User: The target is a cysteine dioxygenase from Lachnellula, possibly just one domain: MKSYTSDPAHWSRFAHIDPSKQYTRNLVYSVPGVFNLLLLVWNPGKESPVHDHADAHCLMKIMKGSLVESRFAIPSRPGEQGPLLQTARKEFGSDQVTYMADVLGLHAISNPHPTEHAMSLHLYTPPNAALRGCNVYDMRNGEVRHVRQDMYDSVGGRVGM

The starting binder is an antibody Fv: VH: QVQLQQPGAELVKPGASVKLSCKASGYTSFISTMNWVKQRPGQGLEWIGNILVTFGGANYNEKFKRKATLTVDTSSSTAYMQLSSLTSDDSAVYYCVRWVYLEEFKSYWGQGTLVTVSA VL: DIVMTQAAPSVSVTPGESVSISCRSSKSVLTELGFTELYWFLQRPGQSPQLLIYRASNRASGVPDRFSGSGSGTAFTLRISRVEAEDVGVYYCLQASVLPWTFGAGTKLELK

Modelled complex:
């Protein structure tokens, strides 16, 4: 993820804020069946659930602010092994990149800043979550549920799609 | 600017396999695909599949899914296509084609490798 | 699979005059992001294909302005004005909106 992708002027038209949510998911670019590129805008103090990636690769780059990634082992018996086992926790600042896939486990992302938004660029390939959804996990007991990921807060910069 | 280098020719026997290389030089953006295209003598172009060069995830035209295997070696900037169980129908020129997506679309073509399958 | 049809296998043109080459798709090639994923390539004799037009109407860098692309939906046209000897070759359209990506059968341009 090179210098072109680091310039905020290239991404500002995609960066929509919705205070009623933890974060927005903005579809920036897509080559159908090959990859999706999303911009996520994280409201202050908000977070994602602990989730998998539907057998896909995810590359995340911080575009603005800082985000914390917490990683967890996938439970072999969801809901029967108690709290999820945290395997890593790391803060990423602007221009830093992290990679995730299901072979590496689960993760949750949070914006710890009390007043500032954060932004991250996400490359998903193949775009399985958009077609099949993904699994989210309860951190305290490891129970799993399936969620849809085929809705975006904007598409190509257009809201209300 | 990207340049793609392919060997000029490969002579192989029916039933064997061949692994075609495509070495990239020059700068590309992180979002690019290496595509492979077949052209039999005097005929048109067929898309075989592509591979996202960062991750090695491949997509195949169903017609070629059991014939071709696409891989990348990022350390050498080289993409590969292995063709298996060769028959005379596989005799063709095979192009590698780099597509670069963000900003201005770019399409860079290798010179092609002529594969000849002969008893 | 989307079928790409170039109805004319060849066209003949007098040097200096204009010619149009048609391509039709069996389905729309418009993507969710609003791109028309239709591409034109020229393959001169003995050479690799060369990109002329991307996304239906955008001229690739270094391509002379006498080449232009138009069309939408399922019908597309490549226009070549003031045809020169270097324009001889086979012209292919390609759709890249849905996997597998598919080419037209090609249209050969010949000089009279």
């Amino acid at each position: 993820m090179k210098s072109y992708t680091s310039d905020p002027a290239h991404w500002s038209r995609f960066a929509h804020i919705d205070p009623s949510k933890q974060y927005t998911r903005n579809l920036v670019y897509s080559v159908p069946g090959v990859f999706n590129l999303l911009l996520l805008v994280w409201n202050p103090g908000k977070e994602s659930p602990v989730h998998d990636h539907a057998d896909a690769h995810c590359l995340m780059k911080i575009m603005k602010g800082s985000l914390v990634e917490s990683r967890f082992a996938i439970p072999s018996r969801p809901g029967e092994q108690g709290p999820l086992l945290q395997t890593a926790r790391k803060e990423f600042g602007s221009d830093q990149v992290t990679y995730m896939a299901d072979v590496l486990g689960l993760h949750a992302i949070s914006n710890p800043h009390p007043t500032e938004h954060a932004m991250s660029l996400h490359l998903y390939t193949p775009p399985n979550a958009a077609l099949r959804g993904c699994n989210v996990y309860d951190m305290r007991n490891g129970e799993v549920r399936h969620v849809r990921q085929d809705m975006y807060d904007s598409v190509g910069g257009r809201v209300g799609m | 600017q990207v340049q793609l280098q392919q060997p000029g020719a490969e002579l192989v026997k029916p039933g064997a396999s061949v692994k075609l290389s495509c070495k990239a030089s020059g700068y590309t953006s992180f979002i690019s695909t290496m595509n492979w295209v077949k052209q039999r003598p005097g005929q048109g172009l067929e898309w075989i599949g592509n591979i996202l060069v960062t991750f090695g995830g491949a997509n195949y035209n169903e017609k070629f899914k059991r014939k071709a295997t696409l891989t990348v070696d990022t350390s050498s900037s080289t993409a590969y296509m292995q063709l298996s169980s060769l028959t005379s129908d596989d005799s063709a020129v095979y192009y590698c084609v780099r597509w670069v997506y963000l900003e201005e679309f770019k399409s860079y073509w290798g010179q092609g490798t002529l594969v000849t399958v002969s008893a | 699979d989307i079928v790409m049809t170039q109805a004319a296998p060849s066209v003949s043109v007098t040097p200096g005059e204009s010619v149009s080459i048609s391509c039709r798709s069996s389905k729309s090639v418009l993507t969710e992001l609003g791109f028309t994923e239709l591409y034109w390539f020229l393959q001169r004799p003995g050479q690799s294909p060369q990109l002329l037009i991307y996304r239906a109407s955008n001229r690739a860098s270094g391509v002379p302005d006498r080449f232009s692309g138009s069309g939408s939906g399922t019908a597309f046209t490549l226009r070549i004005s003031r045809v020169e000897a270097e324009d001889v070759g086979v012209y292919y359209c390609l759709q890249a909106s849905v996997l597998p990506w598919t080419f037209g059968a090609g249209t050969k341009l010949e000089l009279k």

Where do they meet?

Model: Mostly along target strands. Binder residues carry HC or LC, for heavy or light chain, and target residues have no prefix; numbering is sequential along each chain. HC I31, HC L52 and HC Y101 gather around F35, while HC F55 lies against H57, L59, Y99, L123 and T125. HC F30 and HC E103 reach helical T5 and Y4, respectively, and LC R55 hydrogen-bonds to Y29.

None of these binders has been made or assayed, so every structure and outcome is a prediction. Each mutant is compared with the reference, the best design so far.

User: What happens with HC F55L and LC L99Q?

Model: The mutant ranks about the same. In CDR-H2, leucine keeps L59 and T125 but gives up the ring's contacts with H57, Y99 and L123. In CDR-L3, glutamine trades packing on G33 for a hydrogen bond to the P32 backbone. HC E103 also leaves Y4. Gains and losses may cancel, and neither edit is kept.

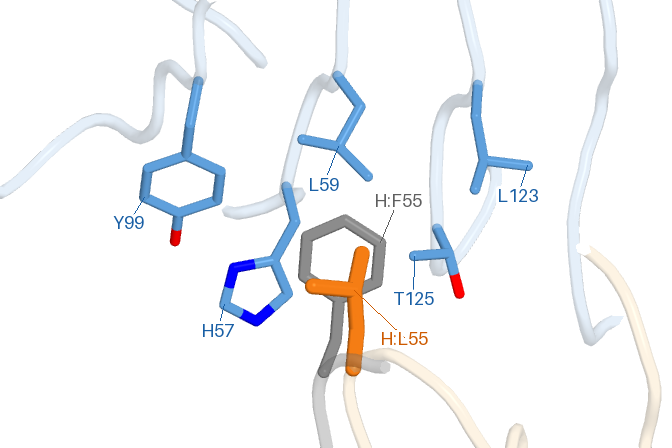
HC F55L beside target H57, L59, Y99, L123 and T125, with the old side chain gray, the new one orange and target residues blue. The close-ups each come from a single predicted structure, whose polar contacts are dashed; the text follows the consensus of the predictions, so the two can differ.

User: And HC F55R with HC E103M?

Model: By the model, this mutant is far less likely to bind. It cannot be placed reliably, so its contacts are unknown. Arginine brings charge to the largely nonpolar patch around L59 and L123, a plausible cost, but replacing the CDR-H3 glutamate beside Y4 could also matter.

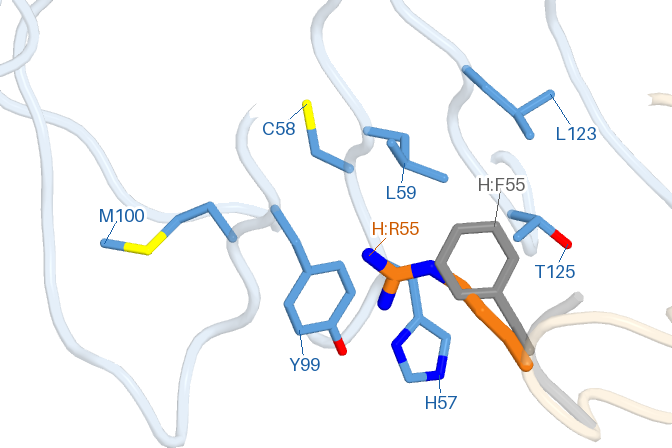
HC F55R on the reference's pose, near target H57, L59, Y99, L123 and T125.

User: What about HC T54V with HC F55L?

Model: This pair ranks better and becomes the reference. The threonine has no steady contact, whereas valine, similar in shape but without the hydroxyl, grazes L59 and L123. HC L55 now reaches L59, Y99, L123 and T125, and LC T31 gains P32. A more hydrophobic loop tip probably suits this patch, though neither edit is seen alone.

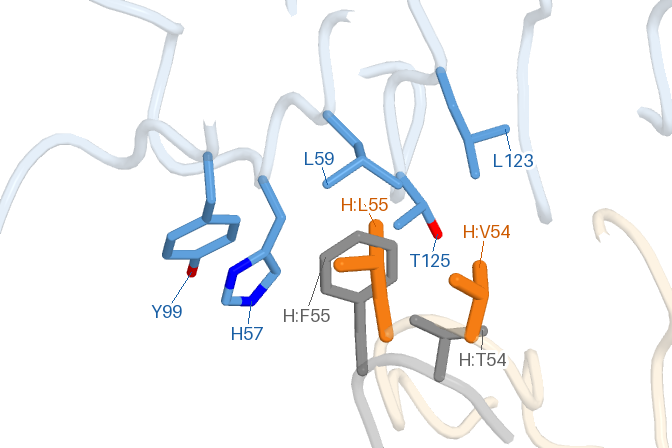
HC T54V and HC F55L with target H57, L59, Y99, L123 and T125.

User: How do LC L33I and LC R55F fare?

Model: They rank far worse, with no dependable pose. In the reference, LC L33 in CDR-L1 lies across L27, Y29, S30 and V155, and LC R55 in CDR-L2 both packs against Y29 and hydrogen-bonds to it. Phenylalanine cannot make that side-chain bond, and isoleucine's branching may fit differently. Either could be responsible.

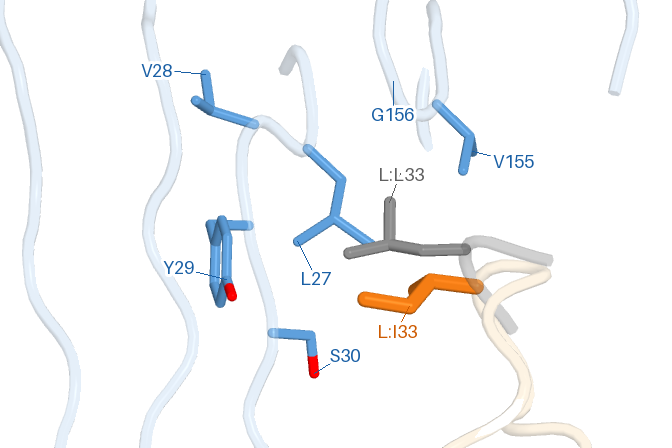
LC L33I on the reference's pose, near target L27, Y29, S30 and V155.

User: What do HC L55H and HC L102G do?

Model: The model makes binding far less likely. The more polar histidine keeps L59 and Y99 but loses L123 and T125. Glycine removes the CDR-H3 side chain that covers Y4, Y29 and L37. HC F30 also leaves T5, although LC F35 picks up Y29. The lost hydrophobic packing is the likely cause.

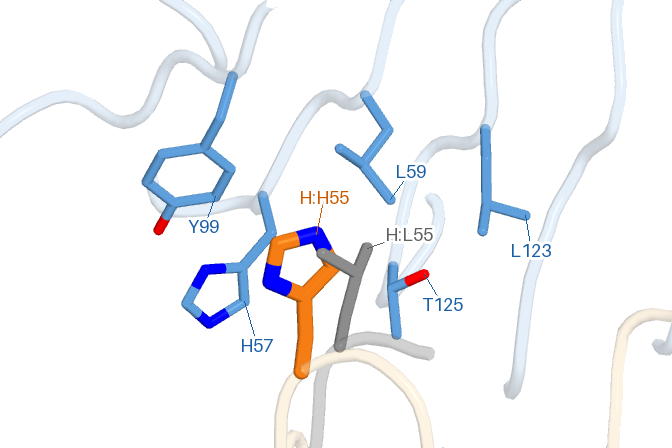
HC L55H with target H57, L59, Y99, L123 and T125.

User: What about HC A58T with LC S97G?

Model: The mutant ranks better, and both edits carry forward. HC position 58, in CDR-H2, has no steady contact either way, and LC position 97, in CDR-L3, only brushes P32 before and after. LC F35 gains Y29, so the loops may settle differently, but the edited residues' contacts do not explain the improvement.

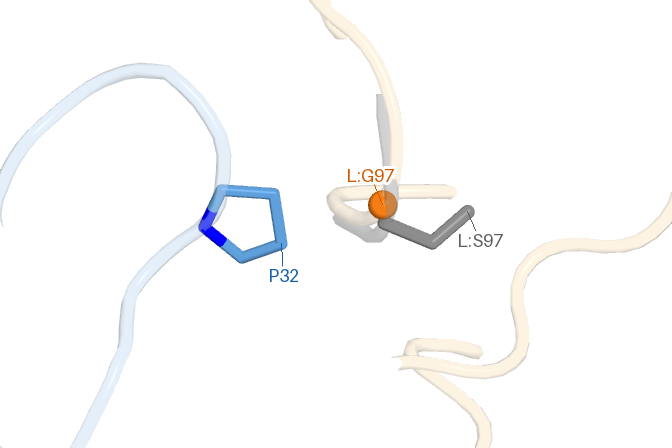
LC S97G beside target P32.

User: And HC F30W with LC L99V?

Model: Binding is less likely, by the model. In CDR-H1, tryptophan keeps T5 and extends to L59 and L121. The shorter valine, however, loses leucine's hold on G33 and V34 and only skims P32. Either that loss matters more or the larger ring fits awkwardly; extra contact alone does not ensure a better rank.

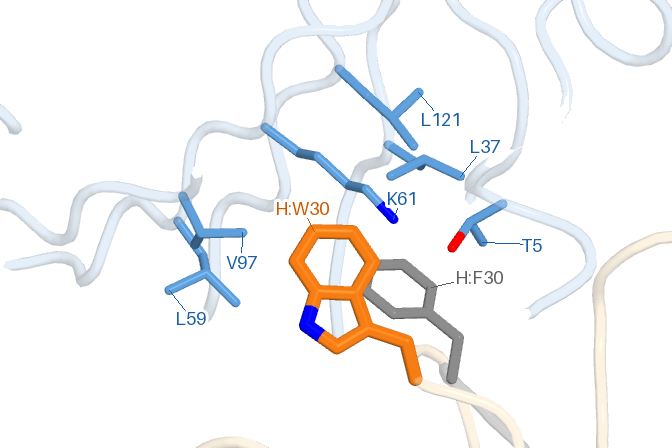
HC F30W near target T5, L37, L59 and L121.

User: How about HC S29N, HC F30R and LC T31S?

Model: The ranking is essentially unchanged, so the reference stays. Asparagine reaches S3 and Y4, where HC S29 has no steady contact, and arginine rests on Y4 instead of T5. LC S31 keeps P32. Elsewhere, HC E103 hydrogen-bonds to Y4 and LC E37 gains P32, while LC F35 loses Y29. The target's N-terminal edge seems to accept polar partners.

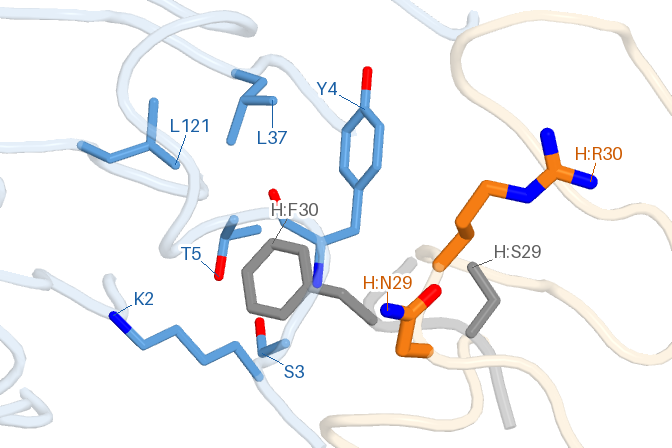
HC S29N and HC F30R near target K2, S3, Y4 and T5.

User: What comes of HC Y27R with LC L99I?

Model: That mutant ranks worse. HC position 27 has no steady target contact with either residue, though arginine could disturb CDR-H1 itself. Isoleucine keeps G33 but loses V34. Like valine, it branches close to the backbone, which may suit this turn less well than leucine's shape.

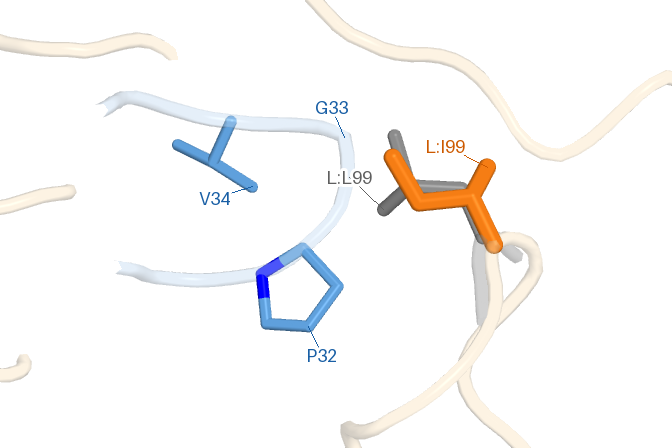
LC L99I with target P32, G33 and V34.

User: And HC F30Y with LC G97H?

Model: The model rates this mutant less likely to bind. Tyrosine gives up T5 and makes only glancing contact with S3, while histidine brushes P32 much as glycine does. Losing T5 is an incomplete explanation, since the HC F30R mutant loses it too and holds its rank.

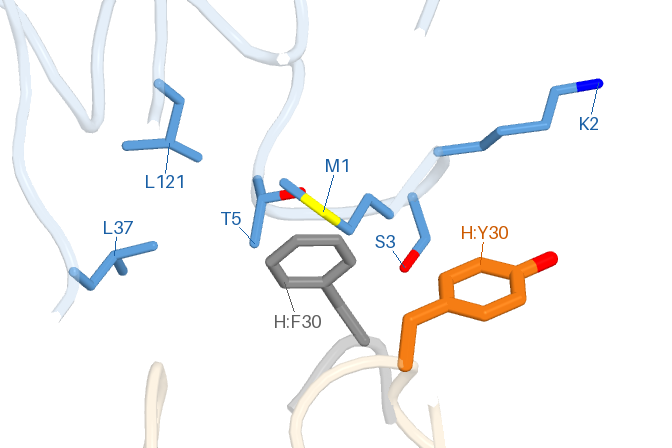
HC F30Y near target K2, S3, T5 and L37.

User: What about HC S29N and LC T31S, keeping HC F30?

Model: They rank about level with the reference and are not kept. Asparagine finds no steady partner here, LC S31 touches P32 more lightly than threonine does, and LC F35 loses Y29. The similar result with and without HC F30R suggests that edit is roughly neutral in this setting.

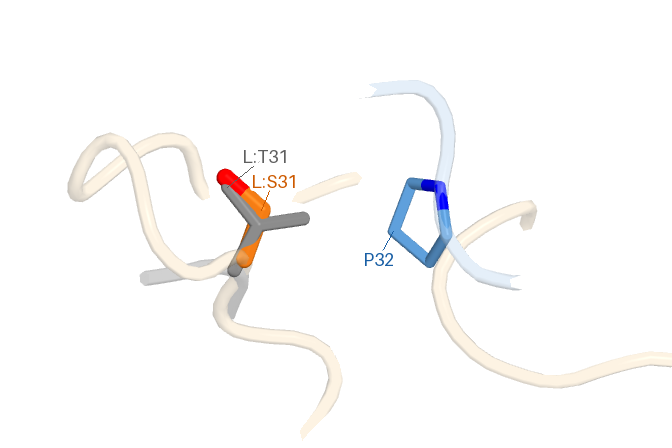
LC T31S beside target P32.

User: How do LC E32D and LC G97I compare?

Model: Predicted binding is about as likely as before, and the reference stands. In CDR-L1, the shorter aspartate loses L27, while isoleucine still only grazes P32. Other contacts shuffle: LC L33 swaps Y29 for Y152, LC F35 gains V155, LC E37 takes over P32 from LC T31, and HC L55 leaves T125. These shifts may balance out.

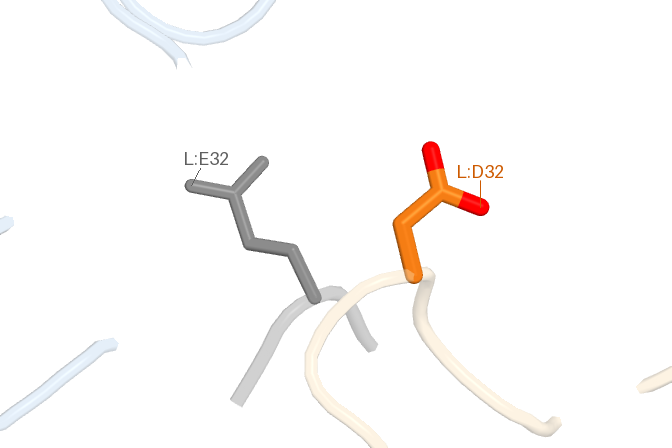
LC E32D with the reference laid onto the mutant's pose, and no target residue close enough to draw.

User: What about LC T31S, LC T36S and LC A56V?

Model: By the model, this mutant is more likely to bind, and it becomes the reference. LC S31 keeps P32, and LC positions 36 and 56 have no steady contact before or after. Their neighbors shift: LC E32 leaves L27 to hydrogen-bond with N36 and pack against Y152, and LC E37 gains P32, while LC L33 loses V155 and LC F35 loses Y29. The edits may reposition CDR-L1, but the credit cannot be divided.

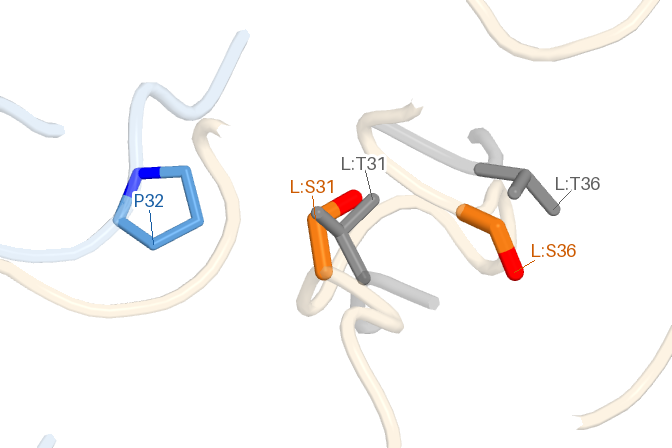
LC T31S and LC T36S with target P32.

User: And LC R55M with LC A96V?

Model: These rank far worse, and no trustworthy pose emerges. Methionine keeps a long side chain but lacks arginine's charge and hydrogen-bond donors for Y29. Valine adds bulk where LC A96 just brushes P32. Both mutants that replace LC R55 lose their pose, which implicates the arginine, although each carries another edit.

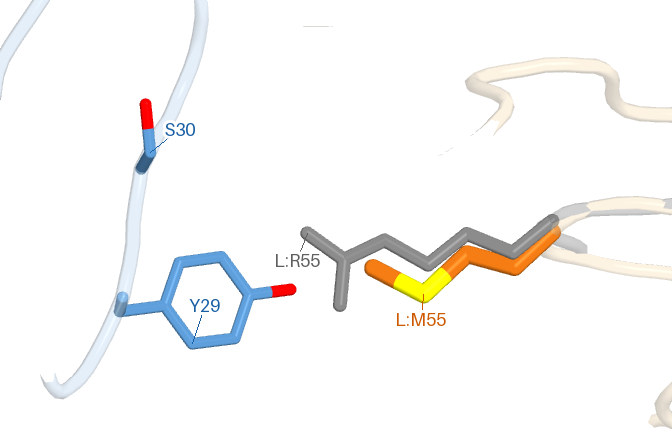
LC R55M on the reference's pose, near target Y29 and S30.

User: What do HC N59Y and LC G97V do?

Model: Together they rank worse. Where asparagine in CDR-H2 skims G33 and V34, tyrosine packs against V34 and P126 and hydrogen-bonds to T125. Valine presses more closely on P32, and HC F30, LC E32 and LC W101 gain contacts too. However, LC S31 and LC E37 lose P32, and LC L33 loses S30. The added bulk may displace CDR-L1, though the contacts leave the cause uncertain.

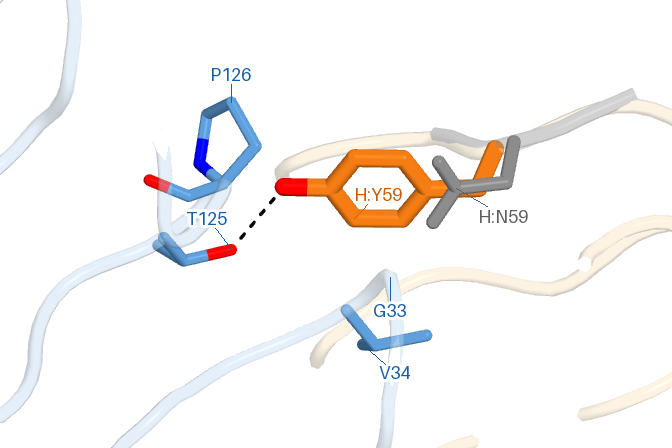
HC N59Y with target G33, V34, T125 and P126.

User: Which design is best overall?

Model: The one combining HC T54V, HC F55L, HC A58T, LC T31S, LC T36S, LC A56V and LC S97G. It ranks far better than the start, with a confidently predicted interface.

Its sequence is: VH: QVQLQQPGAELVKPGASVKLSCKASGYTSFISTMNWVKQRPGQGLEWIGNILVVLGGTNYNEKFKRKATLTVDTSSSTAYMQLSSLTSDDSAVYYCVRWVYLEEFKSYWGQGTLVTVSA VL: DIVMTQAAPSVSVTPGESVSISCRSSKSVLSELGFSELYWFLQRPGQSPQLLIYRVSNRASGVPDRFSGSGSGTAFTLRISRVEAEDVGVYYCLQAGVLPWTFGAGTKLELK

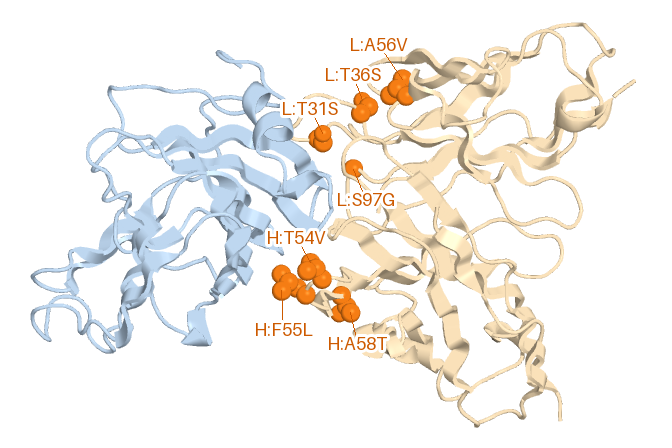
The final complex, with the target pale blue, the binder pale orange and side chains that differ from the start as orange spheres.

User: What does this target want from a binder?

Model: The predictions favor hydrophobic cover over Y29, V31, F35 and L37, supplied by HC I31, HC L52, HC Y101 and HC L102, of which only HC L102 is varied here. They favor nonpolar residues at HC positions 54 and 55, although HC L55 retains only Y99 in the final structure.

On the light chain, they favor LC R55 bonding to Y29, LC L33 across L27, Y29 and S30, LC L99 on G33 and V34, and LC E32 reaching N36 and Y152. Small residues suit LC positions 31 and 97 near P32, though isoleucine at the latter is tolerated.

They argue against arginine or histidine at HC position 55, glycine at HC position 102, larger rings at HC position 30, nonpolar replacements for LC R55, and valine or isoleucine at LC position 99. Every mutant combines edits, so each preference remains an inference.